Client: The site on this thioredoxin domain-containing protein includes a loop tryptophan, flanked by a phenylalanine and a cysteine. How does my 66-residue minibinder meet it?

Target sequence: MEEKKELKKSKVIKIDSQKSWEHHISHATNKKYPVVVHFSAFWCVPSIVMNPFFQELASTYEDVLFLTLDVDEVKEIASKMEIKAMPTFLLLSGGTPMDKIVGANPDEIRKRIDHFVNSTHSYKSV

Starting binder: MYKESPREQALIDLGAERFLEYIKRKVDNLSDEEVEKFLESAKIVAEDYDPKFYDKVEKIIKQRKN

Backbone model:
């Protein structure tokens, strides 16, 4: 069990194409995983500085799919999701945008993600 | 109200440190326009987390050989 899988790998998945985006969104929808997407750019220093924080979030929330992408690499995705500023964190359920968090505020991002995940999981049984 | 946990602050500090290492390696290959974007973007980090961060980035940029 110990090292048959690379358990120390980053759980954040980089999206570099439309096909990869469609694959991962469809997968999360079928598994009923909430999705958190970090819209970043190579020139956006706050986005870059946030990367270790985002990776830690991905390790914390095991039943959530964490994606990152560069808006200049996949302009069609950013345009379709109406991303107008970086960083933006998009929260998806069933392929549908549920929340959009603009800016690099770790406390706000963590609180809204935690609320989103708990609402998605907790409220289904009540 | 921006009292971040020690862990969150350490993760932000790590990200900032990794960026400074990255820019040191890449700065000579950046255009003037890209450098201006980095400096403007670095102000956000300085305002929110480390008031000395902009000076650190600017110092590296000023040593650029083009």
């Amino acid at each position: 069990m110990e090292e048959k899988k690379e358990l120390k790998k980053s759980k954040v998945i980089k999206i570099d194409s439309q096909k990869s985006w469609e694959h991962h969104i469809s997968h999360a929808t079928n598994k009923k995983y909430p999705v958190v997407v970090h819209f970043s750019a190579f020139w956006c220093v706050p986005s870059i500085v946030m990367n270790p924080f985002f990776q830690e979030l991905a390790s914390t929330y095991e039943d959530v799919l964490f994606l990152t992408l560069d808006v200049d690499e996949v302009k069609e995705i950013a345009s379709k999701m109406e991303i107008k500023a970086m960083p933006t964190f998009l929260l998806l359920s069933g392929g549908t945008p549920m929340d959009k968090i603009v800016g690099a505020n770790p406390d706000e991002i963590r609180k809204r993600i935690d609320h989103f995940v708990n609402s998605t999981h907790s409220y289904k049984s009540v | 109200m921006y009292k971040e946990s020690p862990r969150e602050q350490a993760l932000i500090d790590l990200g900032a440190e990794r960026f400074l290492e990255y820019i040191k390696r890449k700065v000579d290959n950046l255009s003037d326009e890209e450098v201006e974007k980095f400096l403007e973007s670095a102000k956000i980090v300085a305002e929110d987390y480390d008031p000395k961060f902009y000076d650190k980035v600017e110092k590296i940029i000023k040593q650029r050989k083009n």

Consultant: That is the target's Trp43. The binder's second helix lies along it and the target's nearby Phe42, Val45 and Pro46. The first helix covers the target's Ile48, Pro52, Phe53 and Pro106, with salt bridges to Glu56 and Arg110. All structures and binding effects here are computed rather than measured, so they may be mistaken. Each mutant is compared with the reference, the best design up to that point.

Client: What happens on changing the binder's alanine 42 to leucine?

Consultant: That is computed to be strongly unfavorable. Ala42, in the second helix, only grazes the target's Val45, and the mutant has no reliable bound arrangement. The small methyl group may already take up the available room.

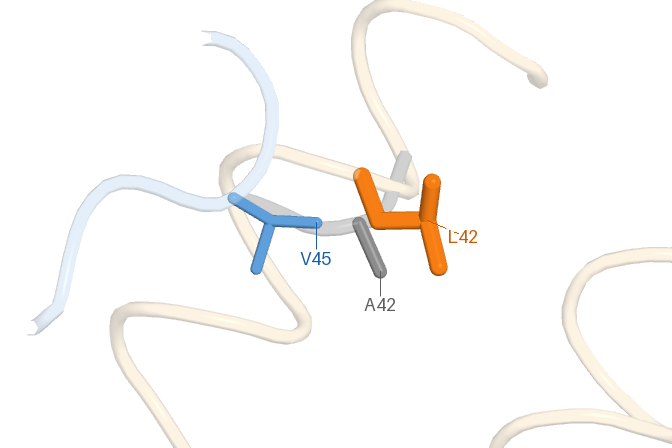
Alanine 42 to leucine, overlaid on the reference pose beside target Val45, with the old side chain gray, the new one orange and the target blue. The close-ups each come from a single predicted structure, whose polar contacts are dashed; some don't hold up in repeat predictions, and the text doesn't count them.

Client: And glycine 15 to tyrosine?

Consultant: It is expected to hurt badly. Gly15 lightly touches the target's Val49 and Pro52 from the first helix, and with tyrosine the binder cannot be placed with confidence. Having no side chain probably lets this helix approach closely, whereas a ring would hold it away.

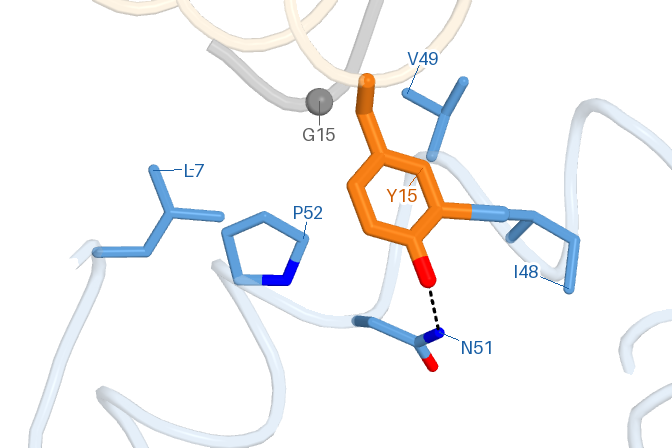
Glycine 15 to tyrosine, with target Ile48, Val49, Asn51 and Pro52.

Client: How about phenylalanine 19 to leucine?

Consultant: This mutation is computed to be unfavorable. Phe19, in the first helix, rests against the target's Val45 and Ile48, while the mutant's position is uncertain. Leucine is also hydrophobic, so the cost in this design may come from its different shape.

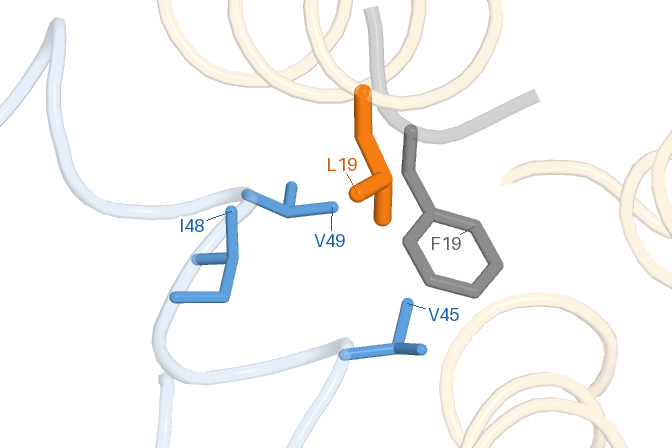
Phenylalanine 19 to leucine, near target Val45, Ile48 and Val49.

Client: What does lysine 37 to histidine do?

Consultant: Histidine is expected to hurt. Lys37 lies against the target's Trp43 from the second helix, and no dependable complex emerges for the mutant. Lysine's long, flexible chain can follow an aromatic surface, which a shorter, stiffer histidine may struggle to do.

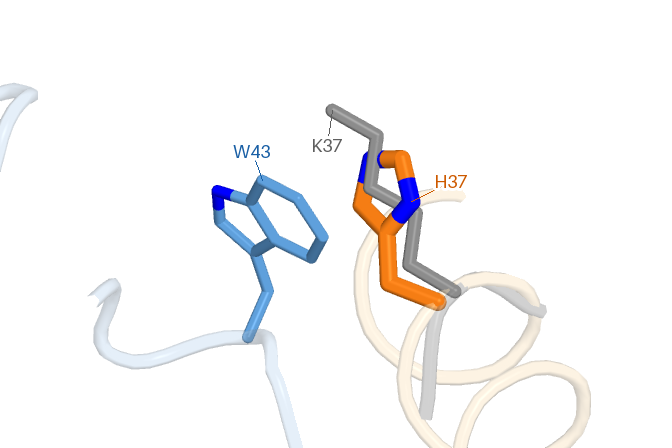
Lysine 37 to histidine, overlaid on the reference pose beside target Trp43.

Client: Suppose we change serine 41 to leucine.

Consultant: The effect is computed to be very unfavorable. Ser41, in the second helix, touches the target's Val45 and hydrogen-bonds to its backbone. The mutant has no trustworthy placement, plausibly because leucine removes the hydroxyl and adds bulk where the chains meet closely.

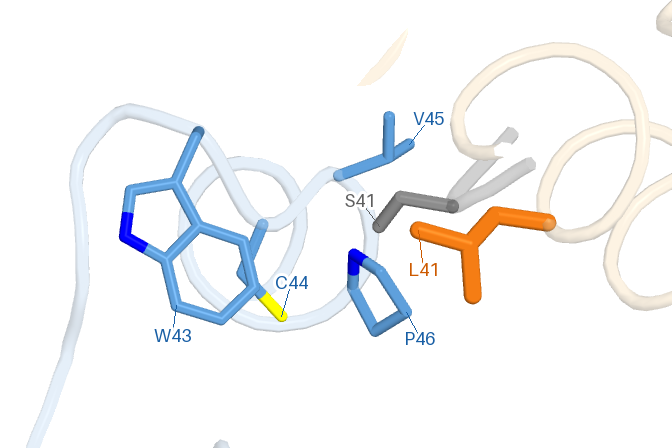
Serine 41 to leucine, with target Trp43, Cys44, Val45 and Pro46.

Client: What about phenylalanine 19 to arginine?

Consultant: Arginine is expected to hurt a great deal. The original ring covers the target's Val45 and Ile48, and the mutant finds no convincing bound position. Those hydrocarbon side chains would presumably offer a positive charge nothing to replace the water it sheds.

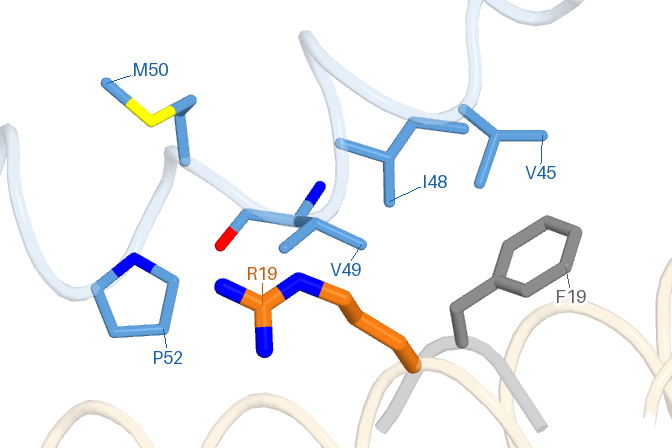
Phenylalanine 19 to arginine, overlaid on the reference pose near target Val45, Ile48 and Val49.

Client: And leucine 11 to valine?

Consultant: That is computed to be unfavorable. From the first helix, Leu11 reaches the target's Pro52, Phe53 and Glu56. With valine the complex is too uncertain to read, but a side chain one carbon shorter may fail to span that patch.

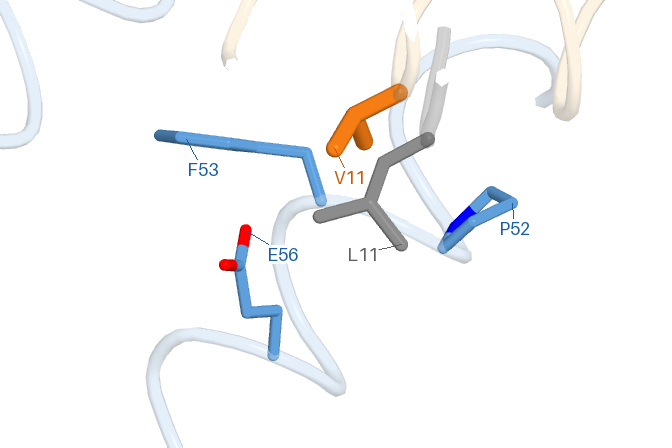
Leucine 11 to valine, facing target Pro52, Phe53 and Glu56.

Client: What follows from phenylalanine 19 to aspartate?

Consultant: Aspartate is computed to be highly unfavorable. Where phenylalanine sits on the target's Val45 and Ile48, the mutant gives no clear picture of binding. Both signs of charge fare worse than leucine here, which suggests that the patch needs a nonpolar partner.

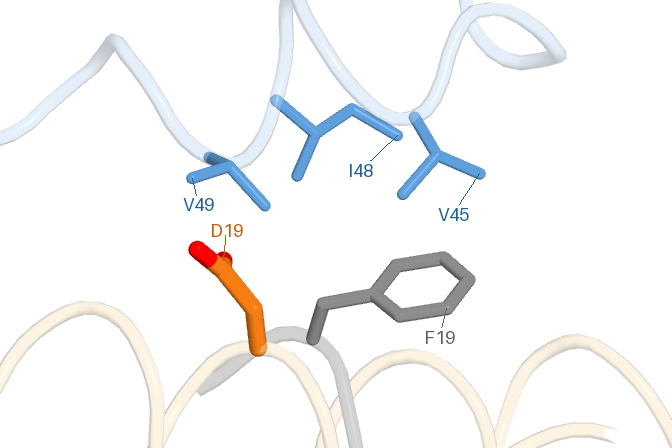
Phenylalanine 19 to aspartate, overlaid on the reference pose near target Val45, Ile48 and Val49.

Client: How does leucine 11 to glutamate fare?

Consultant: It is expected to hurt severely. Leucine's fit against the target's Pro52, Phe53 and Glu56 gives way to a poorly defined complex. A carboxylate would likely be doubly misplaced, against nonpolar rings and beside another negative charge. The starting binder is still the reference.

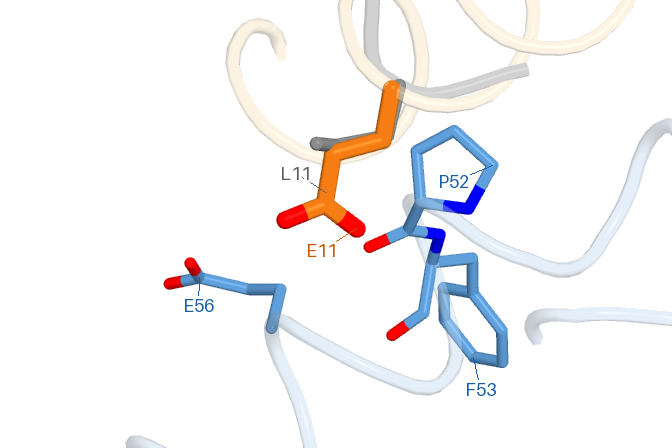
Leucine 11 to glutamate, overlaid on the reference pose facing target Pro52, Phe53 and Glu56.

Client: What if we change phenylalanine 38 to isoleucine?

Consultant: That is expected to help, and this mutant becomes the reference. Phe38, in the second helix, contacts the target's Phe42 and Trp43, while isoleucine keeps only Trp43. Nearby, the binder's Ser41 shifts its packing from the target's Val45 to Cys44. The smaller hydrophobic side chain may let the helix settle more comfortably against this loop, even though it touches less of the target itself.

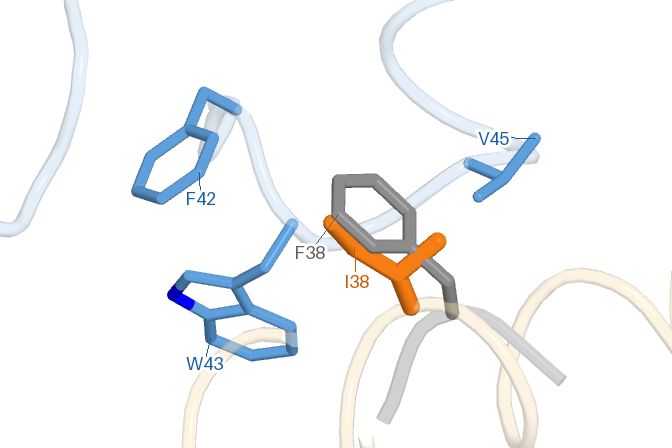
Phenylalanine 38 to isoleucine, with target Phe42, Trp43 and Val45.

Client: And glutamate 4 to lysine?

Consultant: The charge reversal is computed to be roughly neutral, so it is not kept. Glu4, in the loop before the first helix, leans on the target's Pro106. Lysine makes no lasting contact, although the binder's Ile12 picks up the target's Met50. The sign of the charge at position 4 seems to matter little.

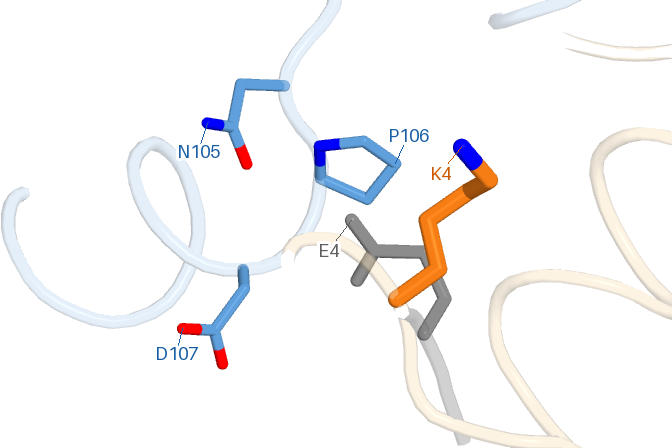
Glutamate 4 to lysine, near target Asn105, Pro106 and Asp107.

Client: What does isoleucine 44 to threonine do?

Consultant: It is expected to make little difference, and isoleucine stays. Both side chains meet the target's Pro46 from the second helix, and in the mutant the binder's Tyr22 also reaches the target's Phe42. Threonine is branched like isoleucine and has a methyl group, which may be enough for the proline contact.

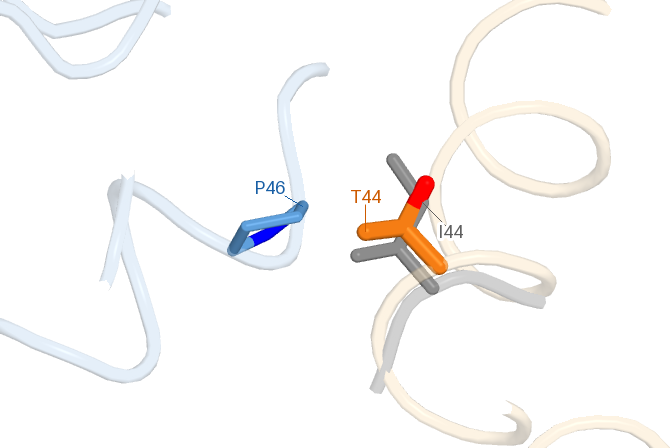
Isoleucine 44 to threonine, beside target Pro46.

Client: How about isoleucine 23 to leucine?

Consultant: Leucine is computed to be favorable and joins Ile38 in the reference. Neither side chain at this first-helix position touches the target consistently, so the contacts do not explain the gain. Leucine generally suits a helix better than isoleucine and might steady the binder's own fold, but that is conjecture.

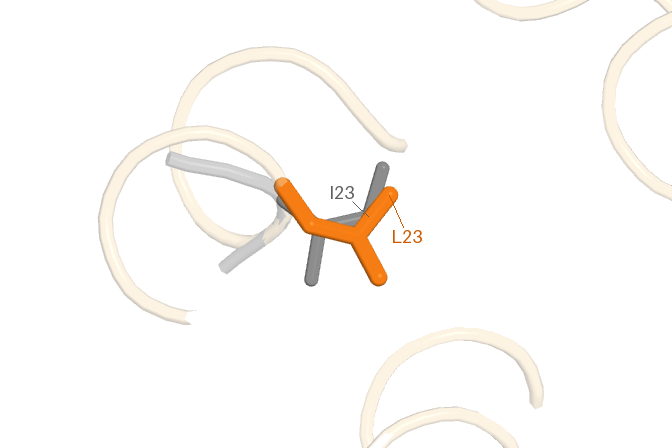
Isoleucine 23 to leucine, with no target residue close enough to be drawn.

Client: Suppose we change alanine 16 to methionine.

Consultant: This mutation is expected to help and is carried forward. Ala16, in the first helix, only brushes the target's Val49, whereas methionine rests against it. A long, flexible, nonpolar side chain probably fills space that the methyl group leaves open.

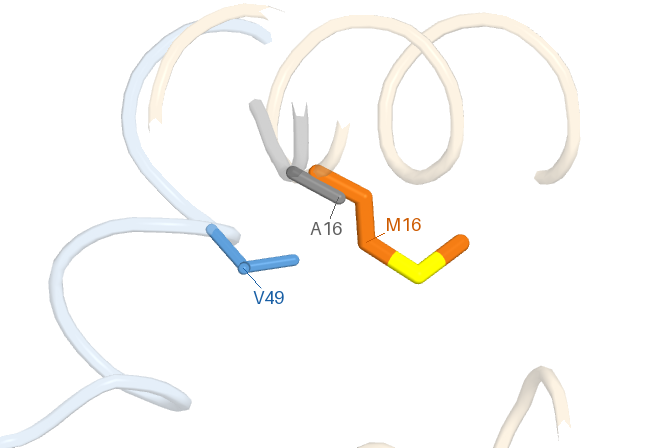
Alanine 16 to methionine, beside target Val49.

Client: What happens with serine 41 to lysine?

Consultant: Lysine is computed to be strongly unfavorable, so serine remains. In the current reference, Ser41 hydrogen-bonds to the target's backbone at Trp43 and Val45 and nestles against Cys44. Lysine touches Trp43 and Val45 but makes neither bond. Taken with the leucine mutant, this points to a need for a small side chain whose hydroxyl can reach the backbone.

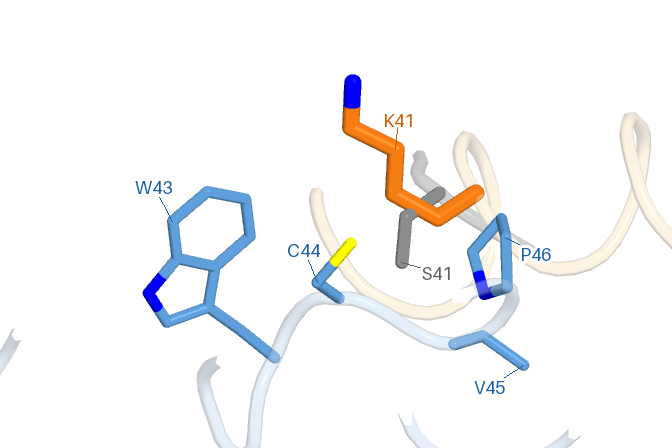
Serine 41 to lysine, with target Trp43, Cys44, Val45 and Pro46.

Client: And glutamate 4 to leucine?

Consultant: That is computed to be favorable, making this mutant the reference. By now Glu4 only skims the target's Asp107, while leucine lies against Pro106. The binder's Tyr2 also gains contact with the target's Ala104 and Asn105, and the binder's Tyr49 with the target's Val49. A nonpolar side chain on the proline ring may seat the binder's opening loop better than either charged residue does.

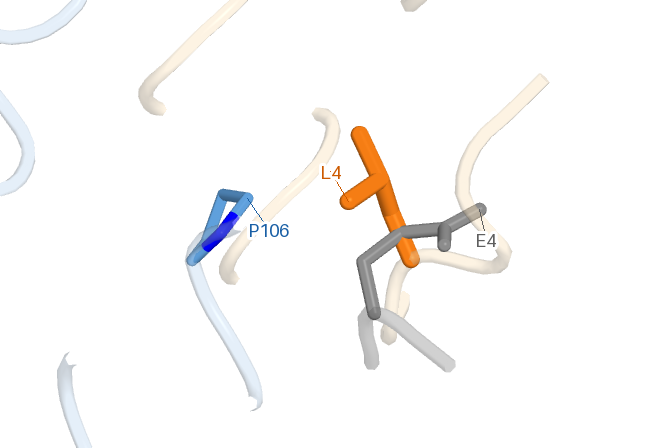
Glutamate 4 to leucine, beside target Pro106.

Client: What about arginine 7 to leucine?

Consultant: It is expected neither to help nor to hurt appreciably, and the reference stands. Arg7, in the first helix, forms a salt bridge with the target's Glu56. Leucine simply touches that residue, and the binder's Val45 gains contact with the target's Val49. Either the new packing compensates, or the bridge contributes little, as is common for charge pairs exposed to water.

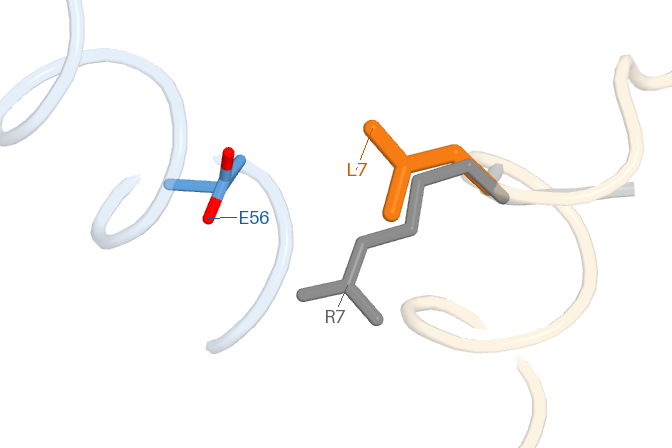
Arginine 7 to leucine, facing target Glu56.

Client: How does arginine 7 to lysine compare?

Consultant: Lysine is computed to be about neutral and is not adopted. It preserves arginine's salt bridge to the target's Glu56 and also lies against that residue. With leucine performing similarly, this position appears tolerant.

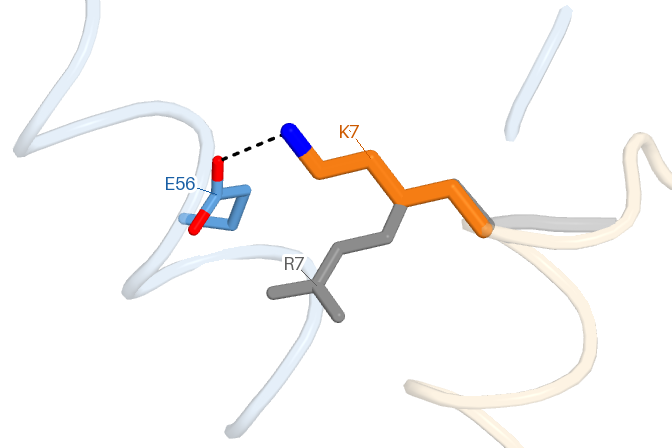
Arginine 7 to lysine, facing target Glu56.

Client: What does phenylalanine 19 to valine do?

Consultant: Predicted binding is essentially unchanged, so phenylalanine stays. Valine keeps the contacts with the target's Val45 and Ile48, and the binder's Val45 adds one with the target's Val49. An aromatic ring therefore seems dispensable in this reference. The contacts do not say why valine is tolerated when leucine is not, but the leucine mutant comes from the starting binder, which may have less margin for change.

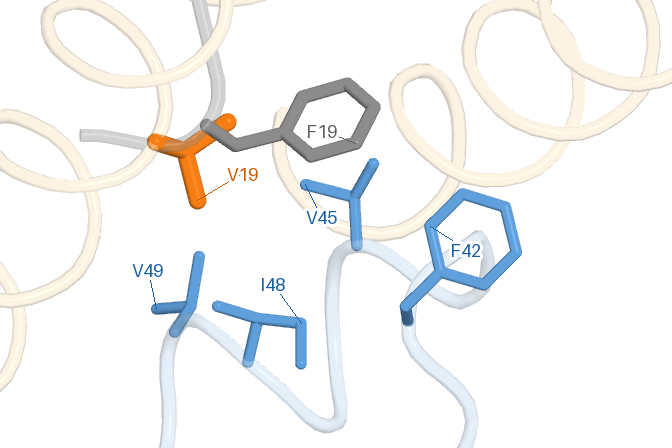
Phenylalanine 19 to valine, with target Phe42, Val45, Ile48 and Val49.

Client: Which design ranks highest overall?

Consultant: The one combining phenylalanine 38 to isoleucine, isoleucine 23 to leucine, alanine 16 to methionine and glutamate 4 to leucine. It is computed to be far more favorable than the starting binder, and its interface is predicted with confidence.

Final binder: MYKLSPREQALIDLGMERFLEYLKRKVDNLSDEEVEKILESAKIVAEDYDPKFYDKVEKIIKQRKN

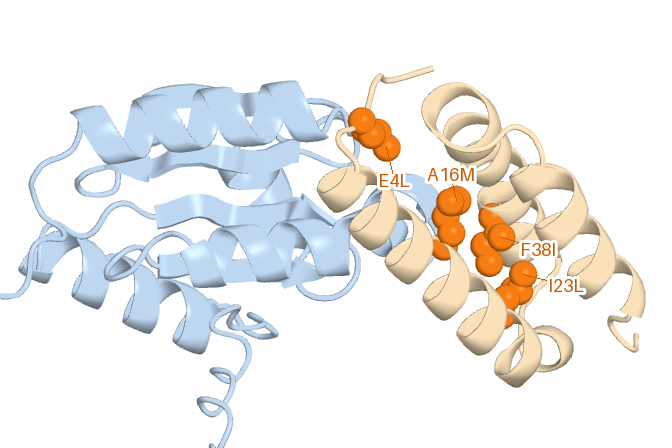
The whole final complex, with the target pale blue, the binder pale orange and the side chains that differ from the start as orange spheres.

Client: So what does this target want from a binder?

Consultant: The predictions favor a mostly nonpolar face around one small polar anchor, the binder's Ser41, which hydrogen-bonds to the target's backbone at Trp43 and Val45. Against the target's Trp43, they prefer lysine to histidine at binder position 37 and isoleucine to phenylalanine at 38.

Along the binder's first helix, they favor leucine at 11 for the target's Pro52 and Phe53, methionine at 16 for its Val49, and a hydrophobic residue at 19 for its Val45 and Ile48, with valine matching phenylalanine in the final design. Leucine is also preferred at binder position 4, over the target's Pro106, and at 23, away from direct contact. Binder positions 7 and 44 allow some latitude.

The predictions argue against bulky side chains at the binder's Gly15, Ser41 and Ala42, against either charge at 19, and against a shorter or acidic residue at 11.